The target was a glyoxalase from Flavobacteriaceae, or possibly one domain of it: MEENKPTFKSIRTFIGSGNFKISQAFYKDMGFEERIISEKMSLFIKGDISFYLQDYYLKEWLENTMVLLEVESAANFYQHLQELELDRKYENVKVIPVQQNDWGNECMLIDPSGVLWHFAEFK

The starting design was an antibody Fv, numbered sequentially along each chain: VH: QVQLVQSGSELKKPGASVKVSCKASEYNSKIVTINWVKQAPGQGFEWMGWILTKIGYPTYAQGFTGRFVFSLDTSVSTAYLQISSLKAEDTATYYCANELKGVSRYWGQGTTVTVSS VL: DVVMTQTPPSLPVNPGEPASISCRSSQSLLSYTGTNYLHWYLQKPGQSPQLLIYKNSERISGVPDRFSGSGSGTDFTLKISWVEAEDVGVYFCSQSFQYYETFGGGTKLEIK

Predicted starting complex, target first:
């Protein structure tokens, strides 16, 4: 029987930062709730989605970090990002308009530390 | 501060191709996009689009989705604008620019492409 | 696209006198947070453009306080309280309310 096999509850990634305070402000503006774990780590939560933000910078790590957040509509999420104006408040942030692909649609965001977010709507 | 250095001016015939380079003096995480902007002689500016430096992803303005190709060579911190099948109306000065908070803040010196028979 | 209409196209001015340049957009540039995403550039002869005023009211470092921006929404004005010889060039407004930037047609400022 499968009763002895472990069940999974969640998976959470760890995201570094070049400036921890700037990244904390950014993810709160993006709509996550912050739960402080320590002076060098916070948990960011929205509904069932969460991740850790660390006060730790390694250029090769952050430049190669990508996160995909599945959304109901890439177009609606892009409109939401435009209304938040994050790419106008933060120096290194960029919001990329919707791209249509064979697998679905996405828009993208580069966070203040170089982390790439895909906001994807699968077909 | 970001410094952008472009390749020298070019004289071309209709139907030829040109490749303009834009080298960042210091490639770092602060250079998220390289924008391309056209200024025809005696005219204002037309934003042509950008290339996302992290993954080499171009976004083209309407009107620049055909003969215009943006690319990167990250090993030398250089972005490129290639224009194929050159026409007389492509005669212009082409600028690269680094965007900061939605505005073109740091500009290259410009590359003049002249297309004449 | 957002169309930027700039007037006048040419502005000859005596040294020491004020100058005023108008910029009108085809749609409001006032954001949800109350910011006007309207900018002013100066292109001196033979040079690339230089940003003078960011978000209508923020002078870039090194820009003299005789330059000021005013207006909101669709109608904007760049004022030079007194013109100096170094102010010669073509002035452009631009919008970055959209993800794409569009520019006014320019105003050539000349000393009489």
């Amino acid at each position: 029987m499968e009763e002895n096999k472990p069940t999974f509850k969640s998976i959470r990634t760890f995201i570094g930062s070049g400036n921890f305070k700037i990244s904390q402000a950014f993810y709160k503006d993006m709509g996550f709730e912050e739960r402080i774990i320590s002076e060098k780590m916070s948990l960011f939560i929205k509904g069932d989605i969460s991740f850790y933000l660390q006060d730790y910078y390694l250029k090769e790590w952050l430049e190669n970090t990508m996160v995909l957040l599945e959304v109901e509509s890439a177009a609606n999420f892009y409109q939401h990002l435009q209304e938040l104006e994050l790419d106008r408040k933060y120096e290194n942030v960029k919001v990329i308009p919707v791209q249509q692909n064979d697998w679905g649609n996405e828009c993208m965001l580069i966070d203040p530390s170089g982390v790439l977010w895909h906001f994807a709507e699968f077909k | 501060q970001v410094q952008l250095v472009q390749s020298g001016s070019e004289l071309k015939k209709p139907g030829a191709s040109v490749k303009v380079s834009c080298k960042a003096s210091e490639y770092n995480s602060k250079i998220v996009t390289i924008n391309w902007v056209k200024q025809a002689p005696g005219q204002g500016f037309e934003w042509m689009g950008w290339i996302l430096t992290k993954i080499g992803y171009p976004t083209y303005a309407q009107g620049f989705t055909g003969r215009f190709v943006f690319s990167l060579d990250t090993s030398v911190s250089t972005a490129y604008l290639q224009i194929s099948s050159l026409k007389a109306e492509d005669t212009a000065t082409y600028y690269c620019a680094n965007e900061l908070k939605g505005v073109s803040r740091y500009w290259g010196q410009g590359t003049t492409v002249t297309v004449s028979s | 696209d957002v169309v930027m209409t700039q007037t006048p196209p040419s502005l000859p001015v005596n040294p020491g006198e004020p100058a005023s340049i108008s910029c009108r957009s085809s749609q409001s540039l006032l954001s949800y947070t109350g910011t006007n995403y309207l900018h002013w550039y100066l292109q001196k002869p033979g040079q690339s453009p230089q940003l003078l005023i960011y978000k209508n009211s923020e002078r870039i470092s090194g820009v003299p306080d005789r330059f000021s921006g005013s207006g909101s929404g669709t109608d904007f004005t760049l004022k030079i309280s007194w013109v100096e010889a170094e102010d010669v060039g073509v002035y452009f407004c631009s919008q970055s309310f959209q993800y794409y930037e569009t520019f006014g047609g320019g105003t050539k400022l000349e000393i009489k």

All structures and binding outcomes here come from calculation rather than experiment.

## Variant 1: light-chain Ser96

Mutating light-chain Ser96 to Asp made predicted binding far weaker than in the starting design. Ser96, in CDR-L3, had hydrogen-bonded to target Arg88 through its backbone. An acid near an arginine might seem attractive, but that bond did not use the side chain, and the added charge may have disturbed the loop. The variant could not be placed reliably on the target and was dropped.

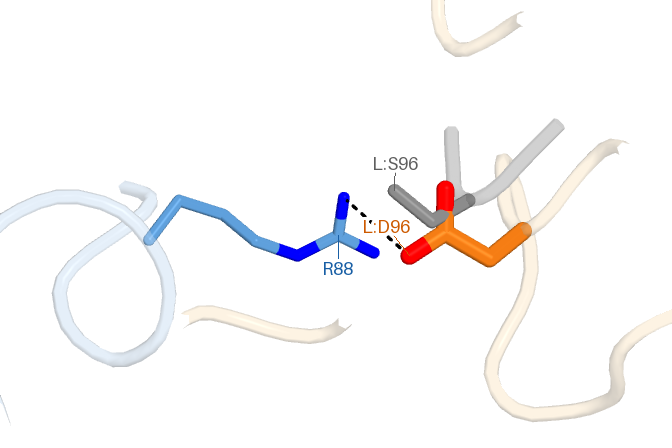
Light-chain Ser96 to Asp near target Arg88, with the old side chain in gray, the new one in orange and target residues in blue. Each close-up shows one of several predicted models, with close polar atoms joined by dashes; a bond that most other predictions lack is treated as absent in the text.

## Variant 2: heavy-chain Leu52

Heavy-chain Leu52 to Trp was strongly disfavored by the calculation. In CDR-H2, the leucine had rested against target Ile96 and Ile110, two nonpolar strand residues. No dependable binding geometry emerged for tryptophan, whose double ring was probably too bulky for the space.

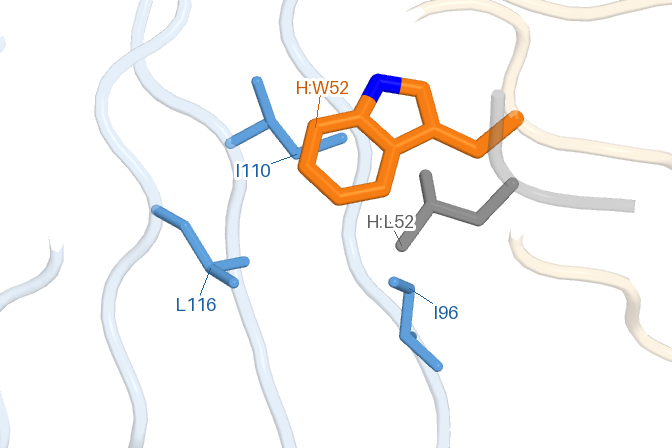
Heavy-chain Leu52 to Trp, with target Ile96, Ile110 and Leu116.

## Variant 3: heavy-chain Leu52

With heavy-chain Leu52 changed to Asn, the design scored below the start. Its position on the target was again uncertain. Asparagine is close to leucine in size, so the likely cost was putting a polar amide against the target's two isoleucines. Leu52 stayed.

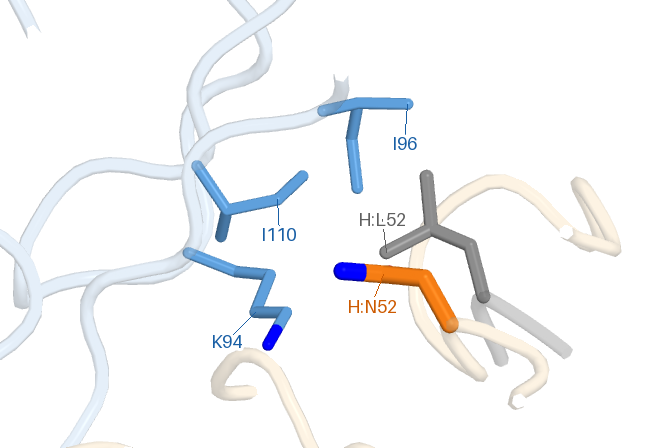
Heavy-chain Leu52 to Asn, overlaid on the earlier design's pose, with target Lys94, Ile96 and Ile110.

## Variant 4: heavy-chain Tyr57

Heavy-chain Tyr57 to Phe left predicted binding about the same. This CDR-H2 tyrosine had hydrogen-bonded to target Gln99 and lain against both Gln99 and Met108. Phenylalanine lost the bond, kept the packing and also reached target Ile96, while heavy-chain Lys54 settled against target Gly114. The hydroxyl appeared dispensable, but removing it brought no advantage and Tyr57 was retained.

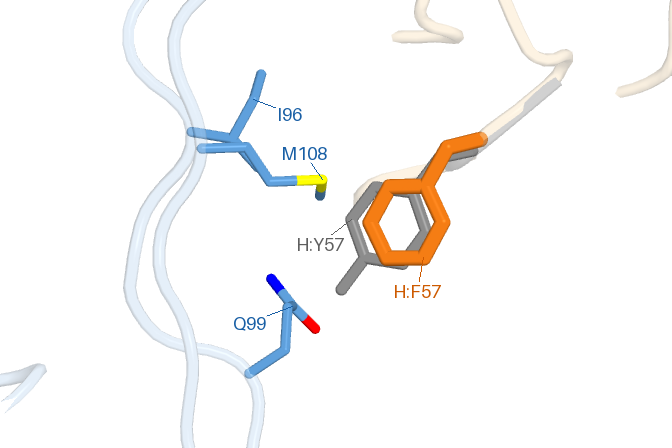
Heavy-chain Tyr57 to Phe, with target Ile96, Gln99 and Met108.

## Variant 5: light-chain Tyr100

The mutation of light-chain Tyr100 to Pro scored far below the starting design. Tyr100 had made no lasting contact with the target, and the variant gave no trustworthy complex, so contacts did not explain the loss. Proline restricts the backbone and may have reshaped CDR-L3, where light-chain Ser96, Gln98 and Tyr99 all met the target.

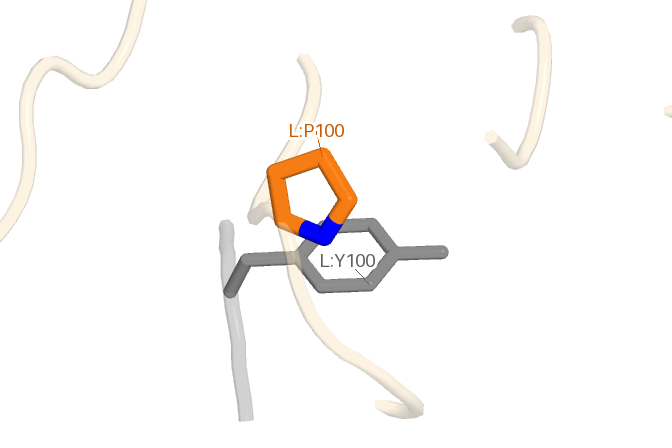
Light-chain Tyr100 to Pro, overlaid on the earlier design's pose, with no target residue near enough to draw.

## Variant 6: light-chain Tyr32

The calculation was indifferent to light-chain Tyr32 to Phe. Both rings leaned on target Glu83 from CDR-L1, suggesting that the hydroxyl added little. The starting design remained the best so far.

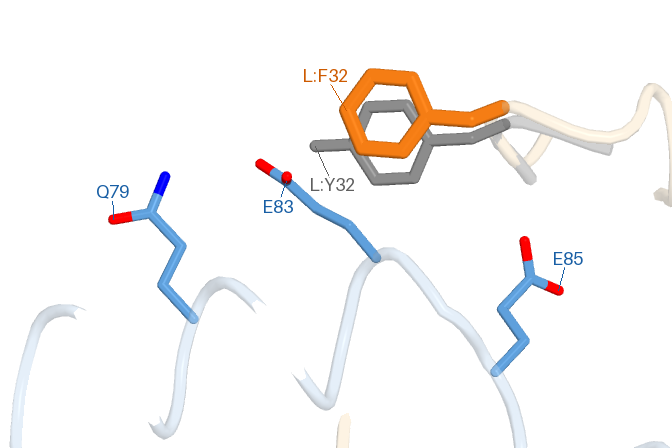
Light-chain Tyr32 to Phe, with target Gln79, Glu83 and Glu85.

## Variant 7: light-chain Tyr32 and Thr33

Light-chain Tyr32 to Lys and Thr33 to Arg, made together, gave stronger predicted binding. Lys32 kept the packing against target Glu83 and added a salt bridge to it. Arg33 gave up the threonine's hydrogen bonds to target Glu85, but still lay against that residue and bonded to the backbone of Glu83.

Positive charge plausibly suited this acidic stretch, although the variant could not divide the credit between the mutations. Both were carried forward in the new best design so far.

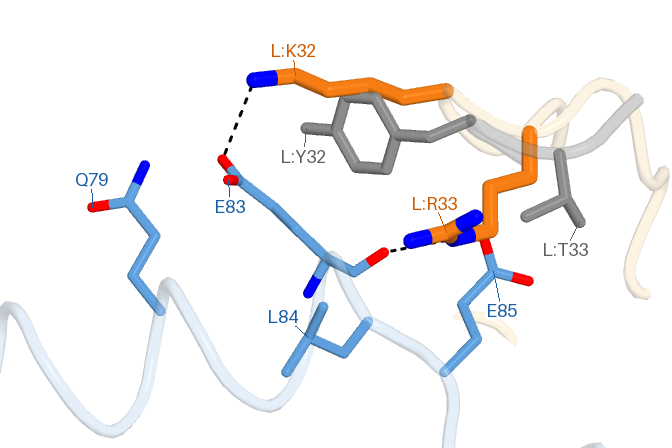
Light-chain Tyr32 to Lys and Thr33 to Arg, with target Gln79, Glu83, Leu84 and Glu85.

## Variant 8: heavy-chain Lys54

Shortening heavy-chain Lys54 to Ser scored level with the best design so far. From CDR-H2, the lysine had hydrogen-bonded to the backbone of target Leu62, Glu63 and Gly114, and packed against Ile110, Gly114 and Leu116. Serine only grazed Ile110. Nearby, heavy-chain Leu52 gained contact with target Ile110, and heavy-chain Trp50 lost target Ile96.

The lysine's bonds may have done little more than repay the cost of taking its charge out of water. With nothing gained, Lys54 stayed.

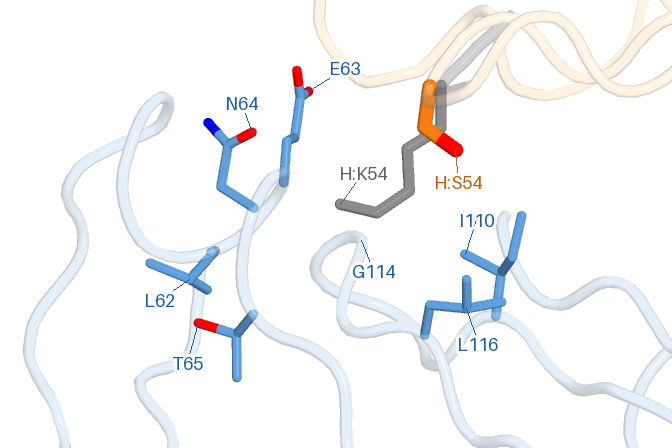
Heavy-chain Lys54 to Ser, with target Leu62, Glu63, Gly114 and neighboring residues.

## Variant 9: heavy-chain Tyr57

Heavy-chain Tyr57 to Phe, now alongside the two CDR-L1 mutations, again made no clear difference to predicted binding. The ring stayed against target Gln99 and Met108 without its hydrogen bond, and heavy-chain Leu52 picked up target Ile110. The hydroxyl thus seemed optional in both backgrounds, and the mutation was not kept.

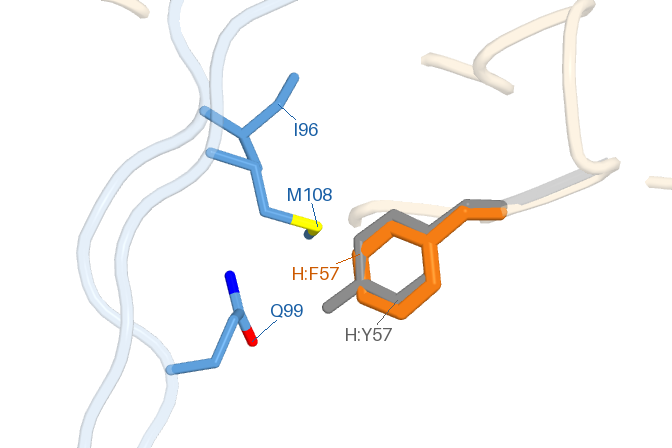
Heavy-chain Tyr57 to Phe, with target Ile96, Gln99 and Met108.

## Variant 10: heavy-chain Leu52 and light-chain Lys32

Combining heavy-chain Leu52 to Met with light-chain Lys32 to His was disfavored by the calculation. Methionine touched target Lys94 and Ile110 as well as the leucine's Ile96. Histidine, mostly uncharged at neutral pH, lost the salt bridge and merely brushed target Glu83 and Glu85. Heavy-chain Lys54 traded its bond to target Leu62 for packing on Glu63, and heavy-chain Leu100 lost target Glu91.

The missing salt bridge was a plausible cause, but either mutation could have contributed. Neither was kept.

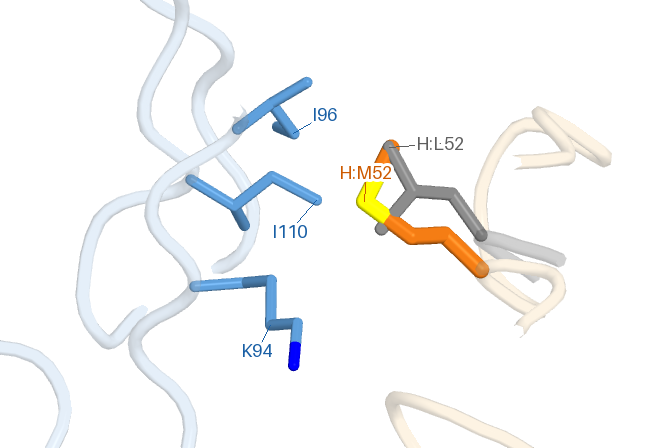
Heavy-chain Leu52 to Met, with target Lys94, Ile96 and Ile110.

## Variant 11: light-chain Arg33

Predicted binding held steady when light-chain Arg33 was mutated to Ser. The arginine's bond to the target Glu83 backbone and its packing on Glu85 gave way to a hydrogen bond with Glu85, like one the original threonine had made. Position 33 apparently did not need a charge, which pointed indirectly to light-chain Lys32 as the main contributor in variant 7. Arg33 remained in place.

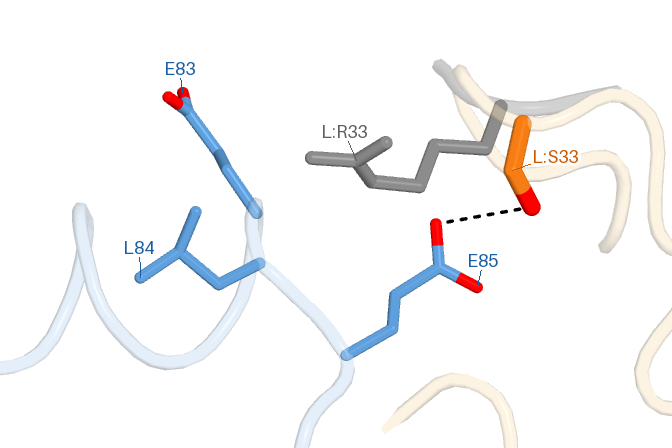
Light-chain Arg33 to Ser, with target Glu83, Leu84 and Glu85.

## Variant 12: heavy-chain Leu52

Heavy-chain Leu52 to Val scored above the best design so far and was carried forward. Valine kept the contact with target Ile96 and added target Lys94, while heavy-chain Ile55 came against target Met108. Heavy-chain Trp50 lost target Ile96, and heavy-chain Lys54 lost its bond to target Leu62.

A compact nonpolar side chain may have let the loop sit more comfortably on the strands. That reading fitted the losses with bulky tryptophan and polar asparagine, and was compatible with the ambiguous methionine result.

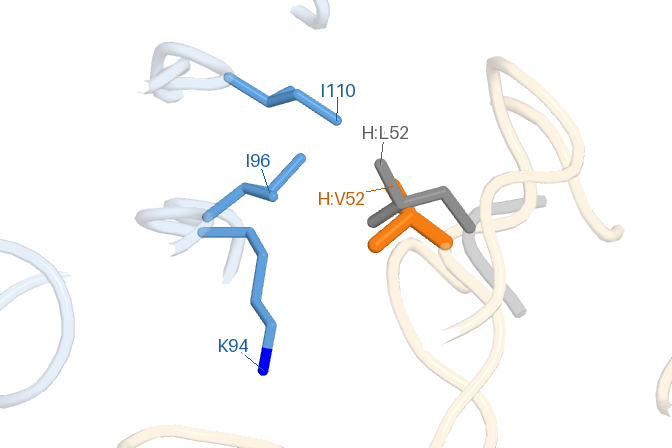
Heavy-chain Leu52 to Val, with target Lys94, Ile96 and Ile110.

## Variant 13: heavy-chain Glu99

Replacing heavy-chain Glu99 with Leu weakened predicted binding. The CDR-H3 glutamate had formed a salt bridge with target Lys94, which leucine hardly reached, and heavy-chain Ile55 also lost target Met108. The target lysine, flanked by heavy-chain Thr33, Trp50 and Val52, was probably left partly buried without a countercharge. Glu99 was retained.

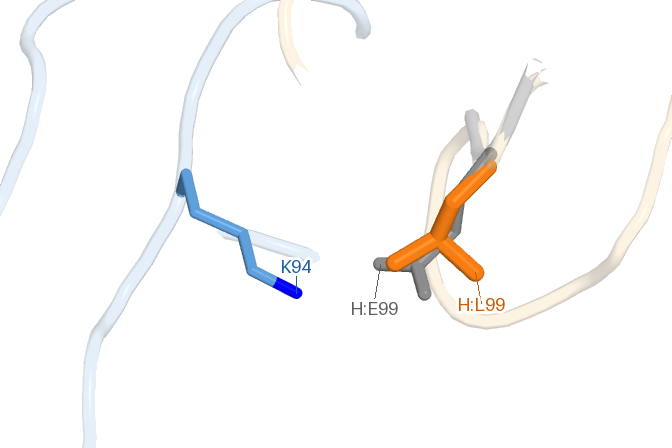
Heavy-chain Glu99 to Leu, with target Lys94.

## Variant 14: light-chain Thr35

The calculation favored light-chain Thr35 to Asn, which joined the best design so far. The CDR-L1 threonine had made only a glancing contact with target Glu85, whereas asparagine hydrogen-bonded to it. Light-chain Arg33 also gained a bond to the backbone of target Leu84. The amide's longer reach probably allowed it to join light-chain Ser31 and Tyr37 as a donor to the target glutamate.

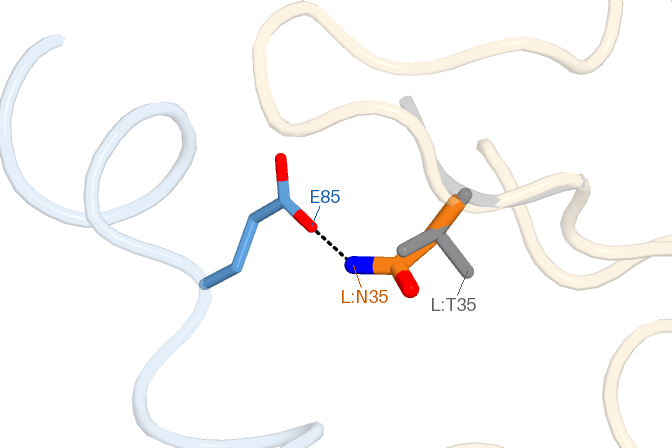
Light-chain Thr35 to Asn, with target Glu85.

## Variant 15: heavy-chain Gly102

Predicted binding was much weaker with heavy-chain Gly102 mutated to Tyr. In CDR-H3, glycine had just skirted target Asp87 and Arg88. Tyrosine packed against both and hydrogen-bonded to Asp87 and the backbone of target Val95. Heavy-chain Lys101 gained bonds to the backbone of target Asp87 and Tyr90, and heavy-chain Tyr57 gained target Met108.

However, heavy-chain Val32, Leu100 and Lys101 lost their packing on target Asn92, Glu91 and Arg88, respectively. The ring may have forced its way into a tight space, at a cost the new bonds could not cover. The mutation was discarded.

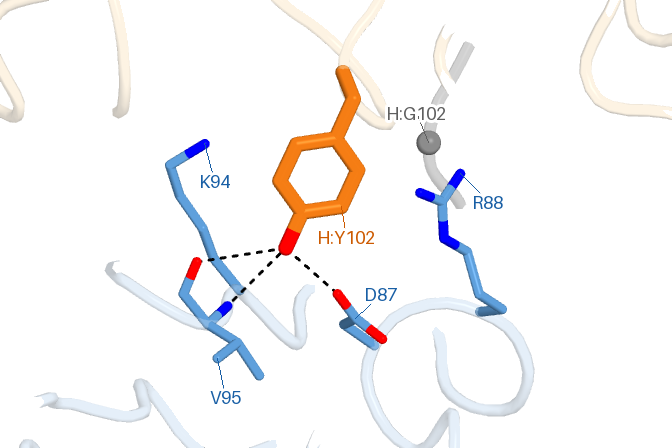
Heavy-chain Gly102 to Tyr, with target Asp87, Arg88, Lys94 and Val95.

## Variant 16: heavy-chain Gly102

Heavy-chain Gly102 to Ala was neither favored nor disfavored. The methyl group rested on target Arg88 without changing contacts elsewhere. This suggested that tyrosine's difficulty had been its bulk, more than any need for glycine's flexibility. Gly102 stayed.

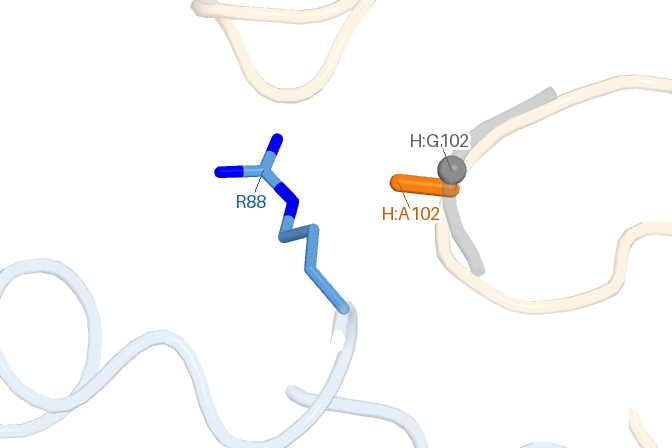
Heavy-chain Gly102 to Ala, with target Arg88.

## Variant 17: light-chain Phe97

Light-chain Phe97 to Leu scored about even with the best design so far. Either side chain at this CDR-L3 position made only marginal contact with target Arg88, so the swap probably had little to alter. It was not adopted.

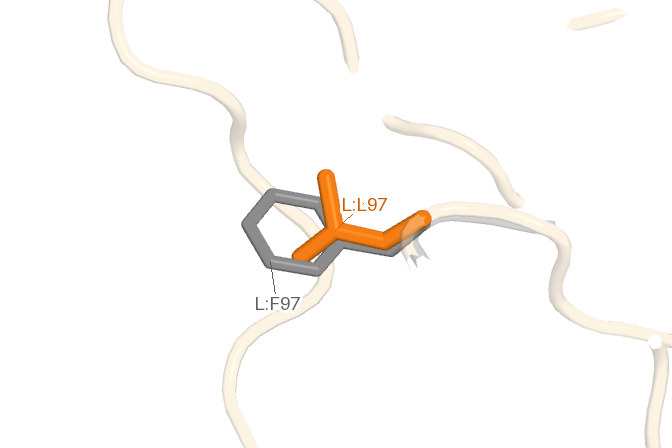
Light-chain Phe97 to Leu, with no target residue close enough to be shown.

## Final design

Variant 14 was the best overall, carrying heavy-chain Leu52 to Val and light-chain Tyr32 to Lys, Thr33 to Arg and Thr35 to Asn. Its predicted binding was far stronger than that of the start, and its interface was modelled with confidence.

Final sequence: VH: QVQLVQSGSELKKPGASVKVSCKASEYNSKIVTINWVKQAPGQGFEWMGWIVTKIGYPTYAQGFTGRFVFSLDTSVSTAYLQISSLKAEDTATYYCANELKGVSRYWGQGTTVTVSS VL: DVVMTQTPPSLPVNPGEPASISCRSSQSLLSKRGNNYLHWYLQKPGQSPQLLIYKNSERISGVPDRFSGSGSGTDFTLKISWVEAEDVGVYFCSQSFQYYETFGGGTKLEIK

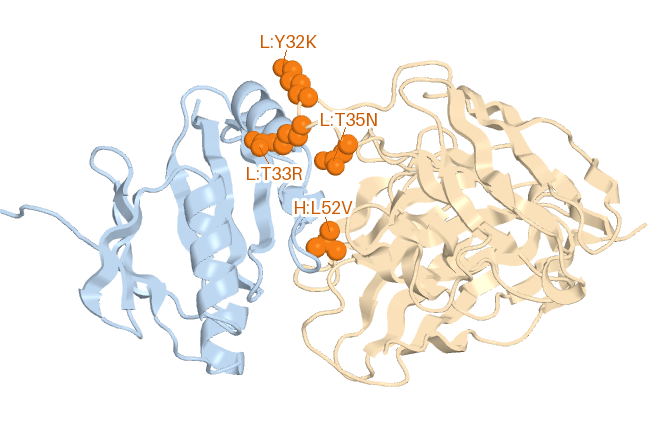
The whole final complex, with the target in pale blue, the binder in pale orange and side chains that differ from the start as orange spheres.

## What the predictions favored

At the target's acidic stretch, the predictions favored positive charge and hydrogen-bond donors. Light-chain Lys32 paired with target Glu83, while light-chain Ser31, Asn35 and Tyr37 bonded to target Glu85. Light-chain position 33 accepted either arginine or serine.

On the target's strands, they favored an acid at heavy-chain position 99 to pair with target Lys94, and a small nonpolar residue at heavy-chain position 52 against target Lys94 and Ile96. Heavy-chain Trp50 covered target Lys94 and Pro97. Either tyrosine or phenylalanine served at heavy-chain position 57, and heavy-chain Lys54 was replaceable despite its many contacts.

Around target Arg88, they favored an undisturbed CDR-L3, with light-chain Ser96 and Gln98 bonding through their backbones, and glycine or alanine at heavy-chain position 102. The changes to avoid were bulk at heavy-chain positions 52 and 102, a polar amide at heavy-chain 52, loss of the heavy-chain Glu99 charge, aspartate at light-chain 96 and proline at light-chain 100.